# Mutations in a minibinder for carboxymethylenebutenolidase

The target is carboxymethylenebutenolidase from Aquicella lusitana.

Target sequence: MHDIEKRWEEHMRCEFELRDVKATMATMADHPFVNHIPTMTGGYGYEEVYQFYKNHFIPSIPADANVRSISRIVGKDKLVDELVLSFTHDREIDFMLPGIPPTHKHVELAHIVIVYFKEQKVLGEHIY

Starting minibinder: GPPKILHTMIIRFRDLKDANDDTVVINLLEQDDKVVVEQYHIDAKGKETLTFVKTFDVEDLRR

Predicted complex (target, then binder):
């Protein structure tokens, strides 16, 4: 397994399994970025990315959220992960579904994540 | 000029027992030097409601 692929899997584990902001940030470069493109939400720079994970992303992950990879393309300093996210919509998810109160219905959707790396750390993500 | 649709995301919320699905549609539009996010909620009866709108500079896509 490529070093950046191990780093990306560690990053996702920190987000979805541990749900730990500091652990997530420790996998990232000094000047990171995150943008969920359909809603243009995330952060640019360490402090904004930290606040995004703390206040928006990690608290909004539904209790039963599941992420699985369908396919992955690994380059030198970039990877693309084709993911399926599934969950019960048990809370407002303001970075993806702003203003939609919990419907308690089942959601399953594909994401394409383009992950950028610097010195074997996650520099940033564009999520579609 | 007319807006360009850069991206559309469609999210279906499935009722476990019935065919009472909701849908959310998120459009990412470009017009001039602006990017606009528009989110619509479509309930099970087909009623559309605009639930979110926010405008960004086009340069925000490149960061």
């Amino acid at each position: 397994m490529h070093d950046i692929e191990k780093r990306w899997e560690e990053h996702m584990r920190c987000e979805f399994e541990l749900r730990d902001v500091k652990a997530t940030m420790a996998t990232m470069a000094d000047h990171p970025f995150v943008n969920h493109i359909p809603t243009m939400t995330g952060g640019y720079g360490y402090e904004e990315v930290y606040q995004f994970y703390k206040n928006h992303f990690i608290p909004s992950i539904p209790a039963d959220a599941n992420v699985r990879s369908i396919s992955r393309i690994v380059g030198k300093d970039k990877l693309v992960d084709e993911l399926v996210l599934s969950f019960t919509h048990d809370r407002e998810i303001d970075f993806m579904l702003p203003g939609i109160p919990p419907t308690h219905k089942h959601v399953e959707l594909a994401h394409i994540v383009i992950v950028y790396f610097k010195e074997q750390k996650v520099l940033g993500e564009h999520i579609y | 000029g007319p807006p360009k649709i850069l991206h559309t995301m469609i999210i279906r919320f499935r009722d476990l027992k019935d065919a009472n699905d909701d849908t959310v549609v998120i459009n990412l539009l470009e017009q001039d030097d602006k990017v606009v996010v528009e989110q619509y909620h479509i309930d099970a009866k087909g009623k559309e409601t605009l639930t979110f709108v926010k405008t960004f500079d086009v340069e925000d896509l490149r960061r």

Every structure and every change in binding described here is inferred by computation, and none has been observed in an experiment.

(1) The first candidate carries Asp21→Asn, and predicted binding is essentially unchanged. In the binder, this loop aspartate only grazes the target's Lys105, and the asparagine makes no lasting contact. The negative charge seems to contribute little here. The starting design remains the parent, the sequence on which the next mutation is made.

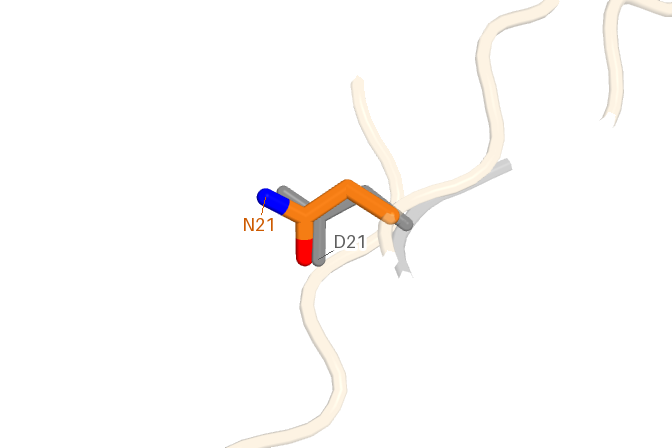
Asp21→Asn, with the old side chain in gray and the new one in orange; target residues, blue in these close-ups, are too distant to appear here. Here and below, any dashes link polar atoms that lie close in one sampled model; the text follows the consensus of the predictions, so the two can differ.

(2) Lys54→Met, in the binder's fourth strand, makes predicted binding much weaker. The lysine has no persistent partner, whereas methionine rests against the target's Thr39 and Met40. A few contacts form elsewhere, but the binder's first strand loosens: His7 and Met9 leave the target's Pro38, and Ile11 leaves its Leu97. The local hydrophobic gain may come at the cost of how the whole sheet sits. Lys54 stays.

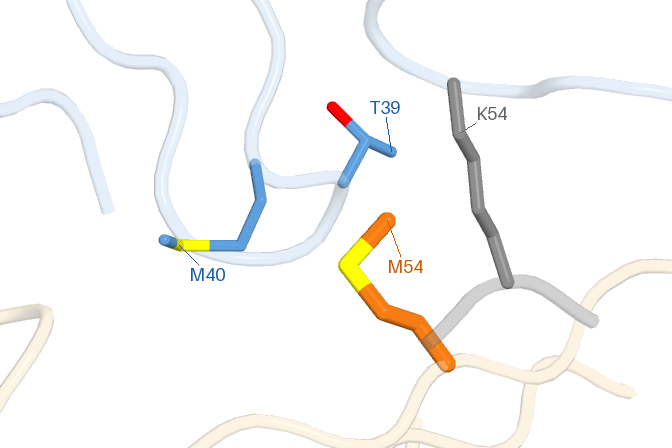
Lys54→Met beside target residues Thr39 and Met40.

(3) With Phe13→Trp, predicted binding is far weaker. The parent's phenylalanine, on the first strand, lies among the target's His89, Leu97, Thr103, Lys105 and Val107. The candidate cannot be placed reliably on the target, so its contacts are unknown. A plausible inference is that the larger indole ring does not fit this site. The mutation is dropped.

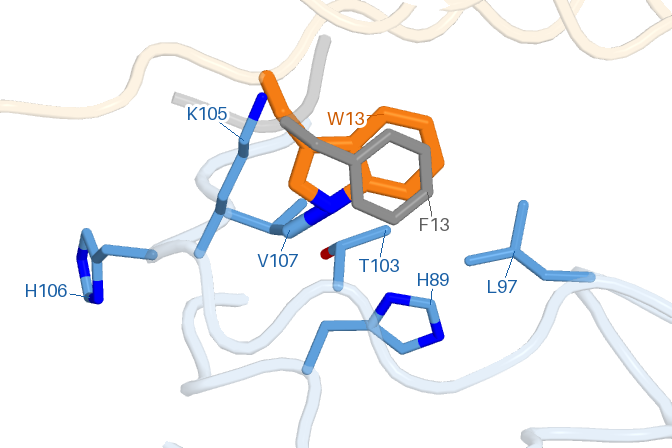
Phe13→Trp with target residues His89, Leu97, Thr103, Lys105, His106 and Val107.

(4) Asp15→Trp gives much weaker predicted binding. The aspartate sits in the loop after the binder's first strand and only brushes the target's Lys105. With tryptophan, the model finds no trustworthy arrangement of the complex. So slight an original contact does not explain the loss, although a bulky ring might crowd the target or alter the loop. The parent is retained.

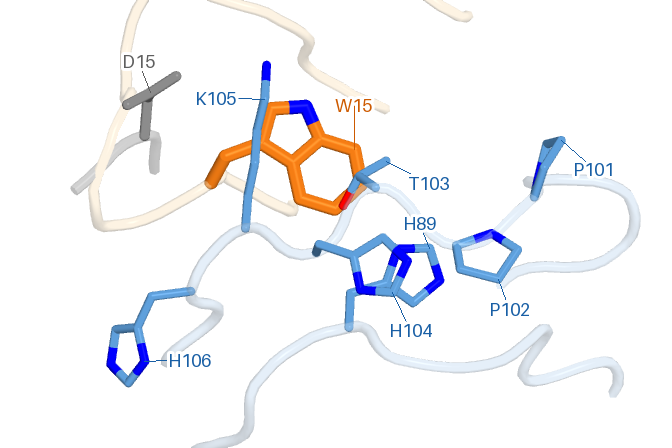
Asp15→Trp, overlaid on the parent's pose, with target residues His89 and Pro101 through His106.

(5) Phe52→Trp leaves predicted binding about level. Either ring, projecting from the binder's fourth strand, lies against the target's Pro98. Aromatic faces pair well with proline, and the larger ring finds no additional partner, which suggests that phenylalanine already serves the purpose. Phe52 is kept.

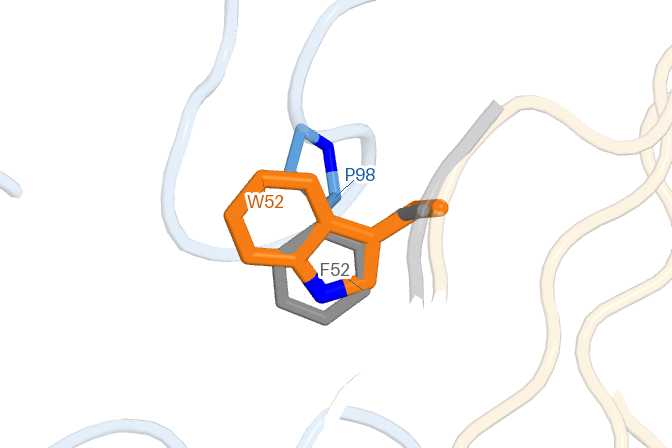
Phe52→Trp next to the target's Pro98.

(6) For Phe13→Leu, predicted binding is stronger. Leucine keeps the contacts with the target's Lys105 and Val107 but gives up His89, Leu97 and Thr103. Nearby, the binder's Ile11 trades the target's Leu109 for Met96 and Val107, and its Asp22 settles against Lys105. Together with the tryptophan result, this suggests that a smaller hydrophobic side chain lets neighboring residues seat better, even while touching less of the target itself. This candidate becomes the parent.

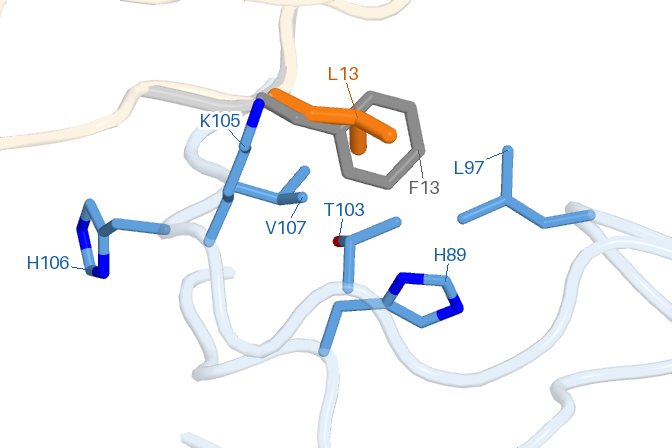
Phe13→Leu with target residues His89, Leu97, Thr103, Lys105, His106 and Val107.

(7) Asp22→Arg weakens predicted binding sharply. The aspartate, on the binder's second strand, lies against the target's Lys105 and forms a salt bridge with it. No dependable pose emerges with arginine. The likely cause is charge reversal, which removes an attraction and brings a longer, positive side chain toward a lysine. Asp22 stays.

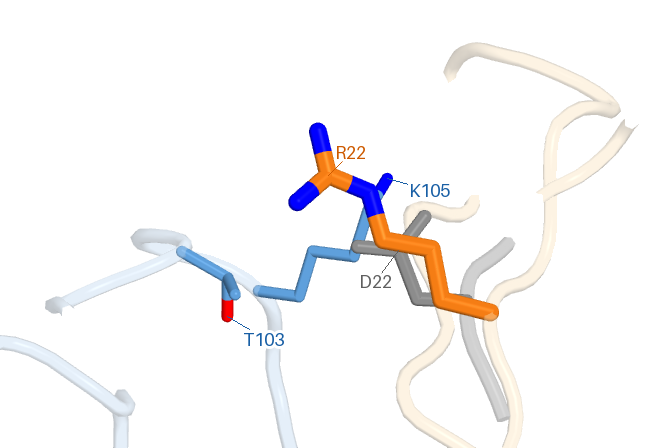
Asp22→Arg near target residues Thr103 and Lys105.

(8) Met9→Lys yields stronger predicted binding. In the parent, this first-strand methionine touches the target's Pro38. Lysine keeps that contact, reaches the target's Tyr128, and hydrogen-bonds to the backbone at Ala110 and Tyr128. Its hydrocarbon stem can stand in for methionine while its amino group donates to carbonyl oxygens, a combination that probably accounts for the gain. Elsewhere, the binder's Ile11 returns from Val107 to Leu109, its Asp60 gains a backbone hydrogen bond with the target's Tyr44, and its Gln39 loses touch with Leu97 and Ile100. Lys9 joins Leu13 in the parent.

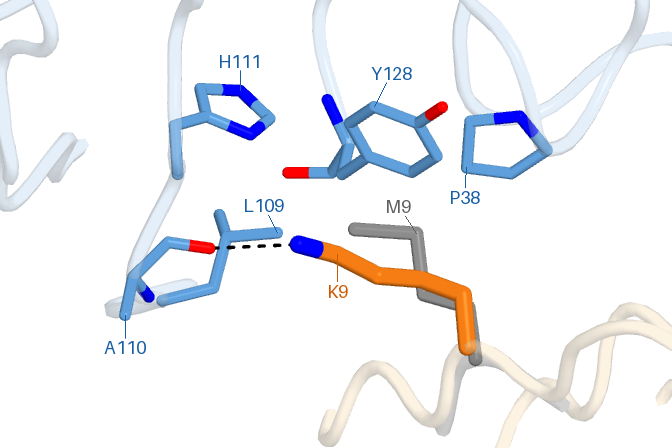
Met9→Lys among target residues Pro38, Leu109, Ala110, His111 and Tyr128.

(9) After Phe56→His, predicted binding is much as before. Both rings sit against the target's Met40 from the binder's fourth strand, and the binder's Val37 loses its contact with Pro38 at no evident cost. The position apparently tolerates a more polar side chain. The mutation is not carried forward.

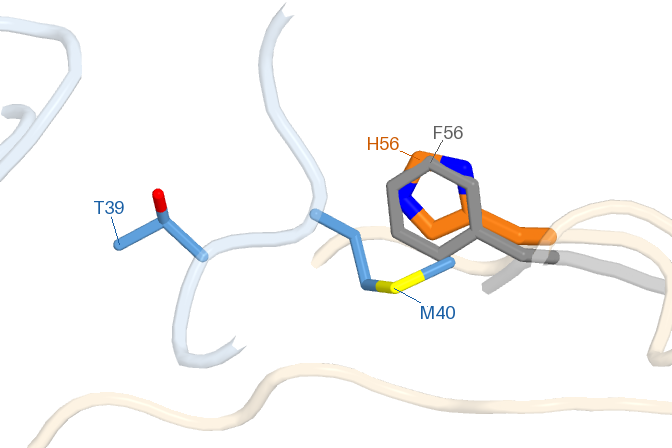
Phe56→His beside target residues Thr39 and Met40.

(10) Predicted binding is weaker with Arg63→Ala. The binder's C-terminal arginine lies along the target's Tyr44 and makes a backbone hydrogen bond with His126. Alanine touches the target's Phe33 instead, and the bond between the binder's Asp60 and Tyr44 also disappears. The long side chain may hold the tail in place in a way that a methyl group cannot. Arg63 is retained.

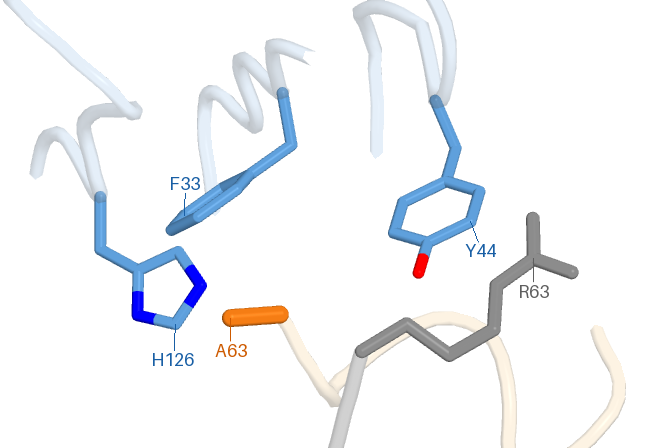
Arg63→Ala with target residues Phe33, Tyr44 and His126.

(11) Lys9→Trp results in weaker predicted binding. Tryptophan covers the target's Ile37 as well as Pro38 and Tyr128, but the hydrogen bonds to the backbone of Ala110 and Tyr128 are gone. Although some contacts appear elsewhere, the binder's His7, Ile11 and Ile26 part from the target's Pro38, Leu97 and Thr39, respectively. Added nonpolar surface seems a poor exchange for a slender hydrogen-bond donor. The parent keeps Lys9.

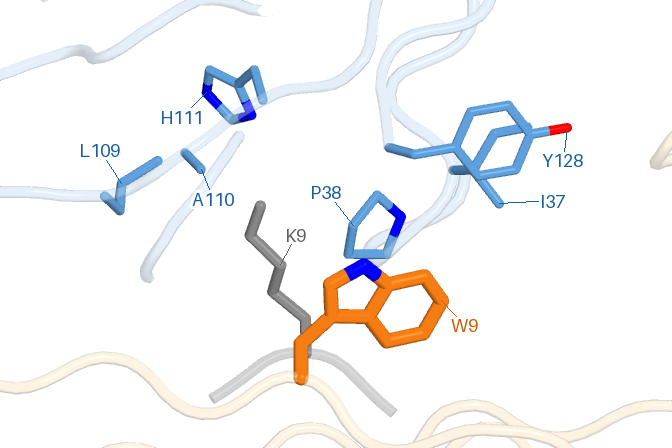
Lys9→Trp among target residues Ile37, Pro38, Leu109, Ala110, His111 and Tyr128.

(12) Val24→Leu leaves predicted binding far weaker. From the binder's second strand, both side chains meet the target's Leu97 and Ile100. The losses lie elsewhere: the binder's Asp22 no longer nestles against Lys105, Ile26 leaves Thr39, and Val37 leaves Pro38. Leucine's extra length may prop the surfaces apart, and it also suits a strand less well than β-branched valine. The mutation is discarded.

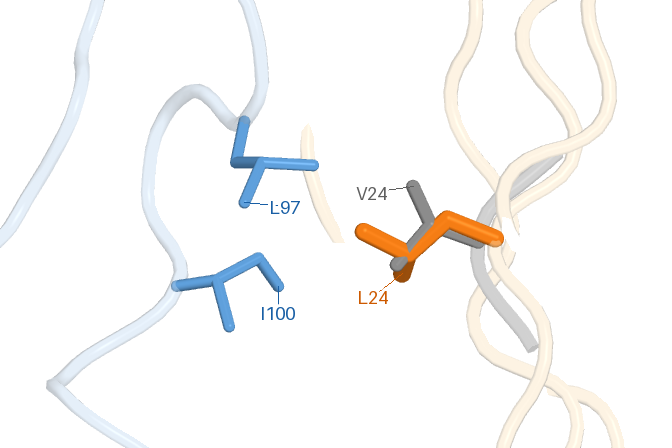
Val24→Leu against target residues Leu97 and Ile100.

(13) With Phe56→Arg, predicted binding becomes stronger. Arginine touches the target's Met40, as phenylalanine and histidine do, so the difference appears to lie in its neighbors. The binder's Val35 now reaches Met40, and its Lys54 hydrogen-bonds to the backbone of the target's Thr39 and Met40, though the bond from Asp60 to Tyr44 is lost. A flexible chain may preserve the methionine contact while letting this part of the sheet settle more favorably than either ring allows. The new parent carries Arg56 along with Lys9 and Leu13.

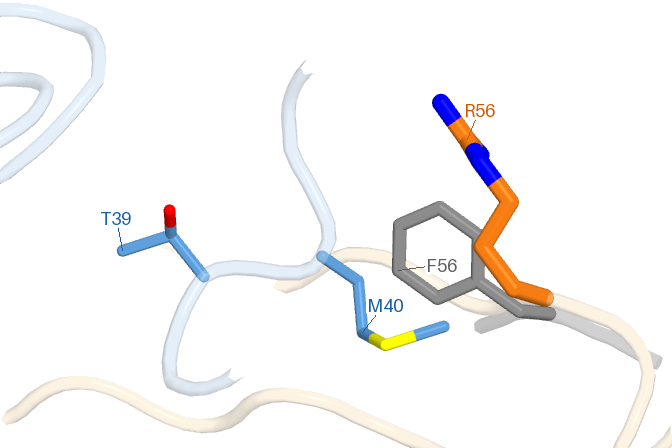
Phe56→Arg beside target residues Thr39 and Met40.

(14) Ile11→Arg makes predicted binding much weaker. The first-strand isoleucine sits in a hydrophobic patch formed by the target's Met96, Leu97 and Leu109. Arginine keeps Met96 and Leu109 and adds hydrogen bonds to the Met96 backbone and to His111, but loses Leu97. The binder's Lys9 also lets go of the target's Tyr128, and His7 leaves Pro38. The new bonds probably cannot repay the cost of placing a charge in this patch and disturbing the neighboring lysine. Ile11 stays.

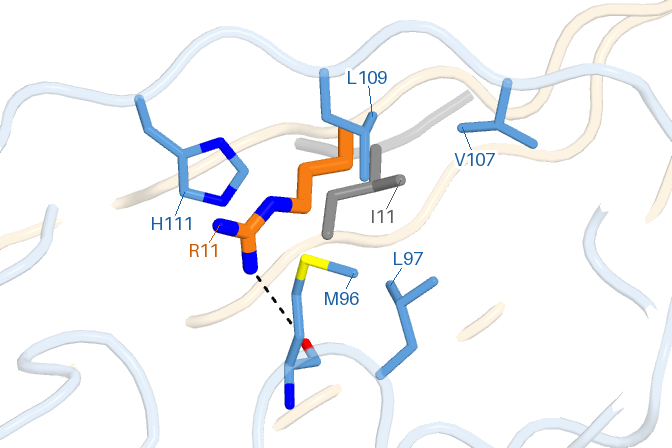
Ile11→Arg with target residues Met96, Leu97, Val107, Leu109 and His111.

(15) Lys9→Trp, now made in the parent bearing Arg56, gives far weaker predicted binding. Here the lysine hydrogen-bonds to the target's His111 as well as to the backbone of Ala110 and Tyr128. Tryptophan again lies against Ile37, Pro38 and Tyr128 and replaces none of these bonds, while the binder's Ile11 loses Met96 and Leu97. The steeper penalty may reflect the fuller set of bonds given up. The parent is unchanged.

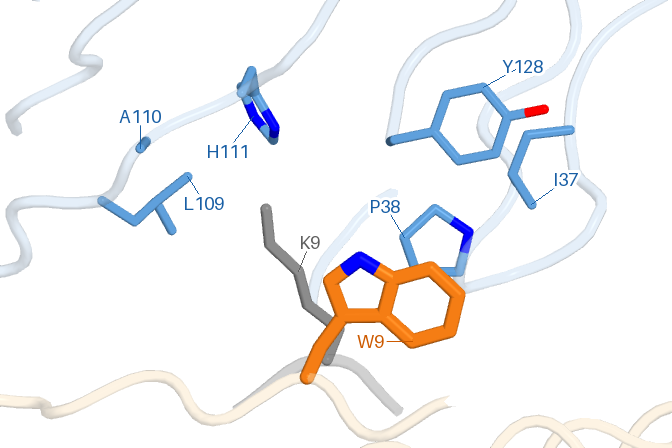
Lys9→Trp in the Arg56 parent, with target residues Ile37, Pro38, Leu109, Ala110, His111 and Tyr128.

(16) For Leu61→Arg, predicted binding is weaker. The leucine, in the binder's C-terminal helix, rests on the target's Ile37 and Met40, whereas arginine finds no stable partner. The binder's His7 gains the target's Tyr128, but Lys54 loses its bond to the Thr39 backbone. The charged group likely turns toward solvent and leaves a hydrophobic spot less covered. Leu61 is kept.

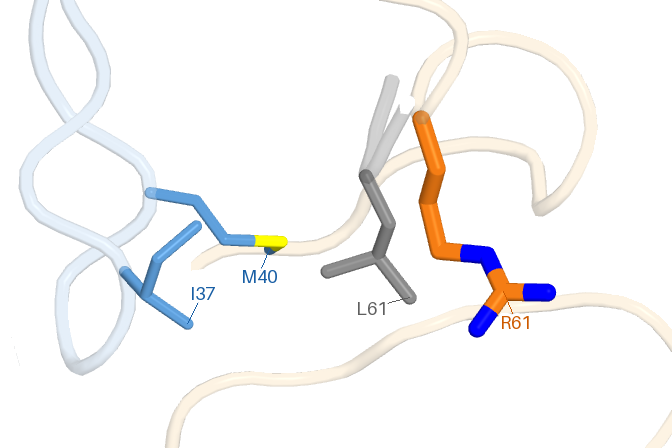
Leu61→Arg near target residues Ile37 and Met40.

The best design is candidate 13, which combines Met9→Lys, Phe13→Leu and Phe56→Arg. Its predicted binding is much stronger than that of the starting design, and its interface is modelled with confidence.

Final minibinder: GPPKILHTKIIRLRDLKDANDDTVVINLLEQDDKVVVEQYHIDAKGKETLTFVKTRDVEDLRR

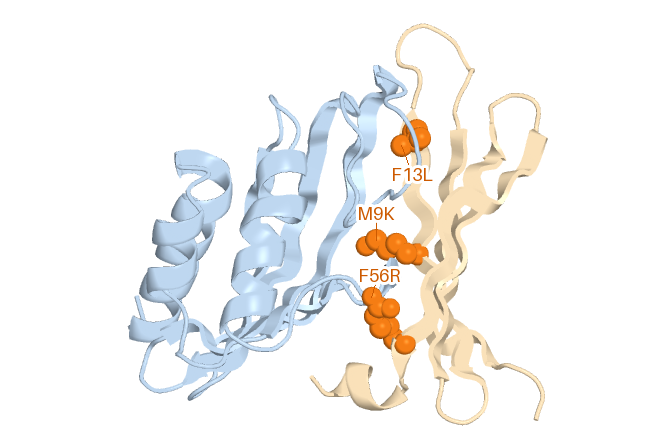
The final complex, with the target in pale blue, the binder in pale orange and the side chains that differ from the start as orange spheres.

The predictions favor a binder sheet that covers the target's hydrophobic patches with side chains of modest size. Ile11 and Val24 suit the region around the target's Leu97, Leu13 suits Val107 and Lys105, and an aromatic ring at binder position 52 suits Pro98. The target's stretch from Ile37 to Met40 is covered by the binder's Ile26, Leu28, Val35, Val37 and Leu61, with flexible Arg56 preferred to either ring tried beside Met40.

Polar groups are favored where they have specific partners. The binder's Lys9 reaches the target's His111 and the backbone of Ala110 and Tyr128, and its Lys54 reaches Thr41 and the backbone of Thr39 and Met40. Acidic Asp22 pairs with the target's Lys105, Arg14 makes a main-chain bond with His106, and Arg63 holds the tail against Tyr44. The predictions disfavor tryptophan at binder positions 9, 13 and 15, leucine at 24, methionine at 54, arginine at 11, 22 and 61, and shortening of Arg63. New contacts at a mutated site tend not to help when neighboring residues lose their hold on the target.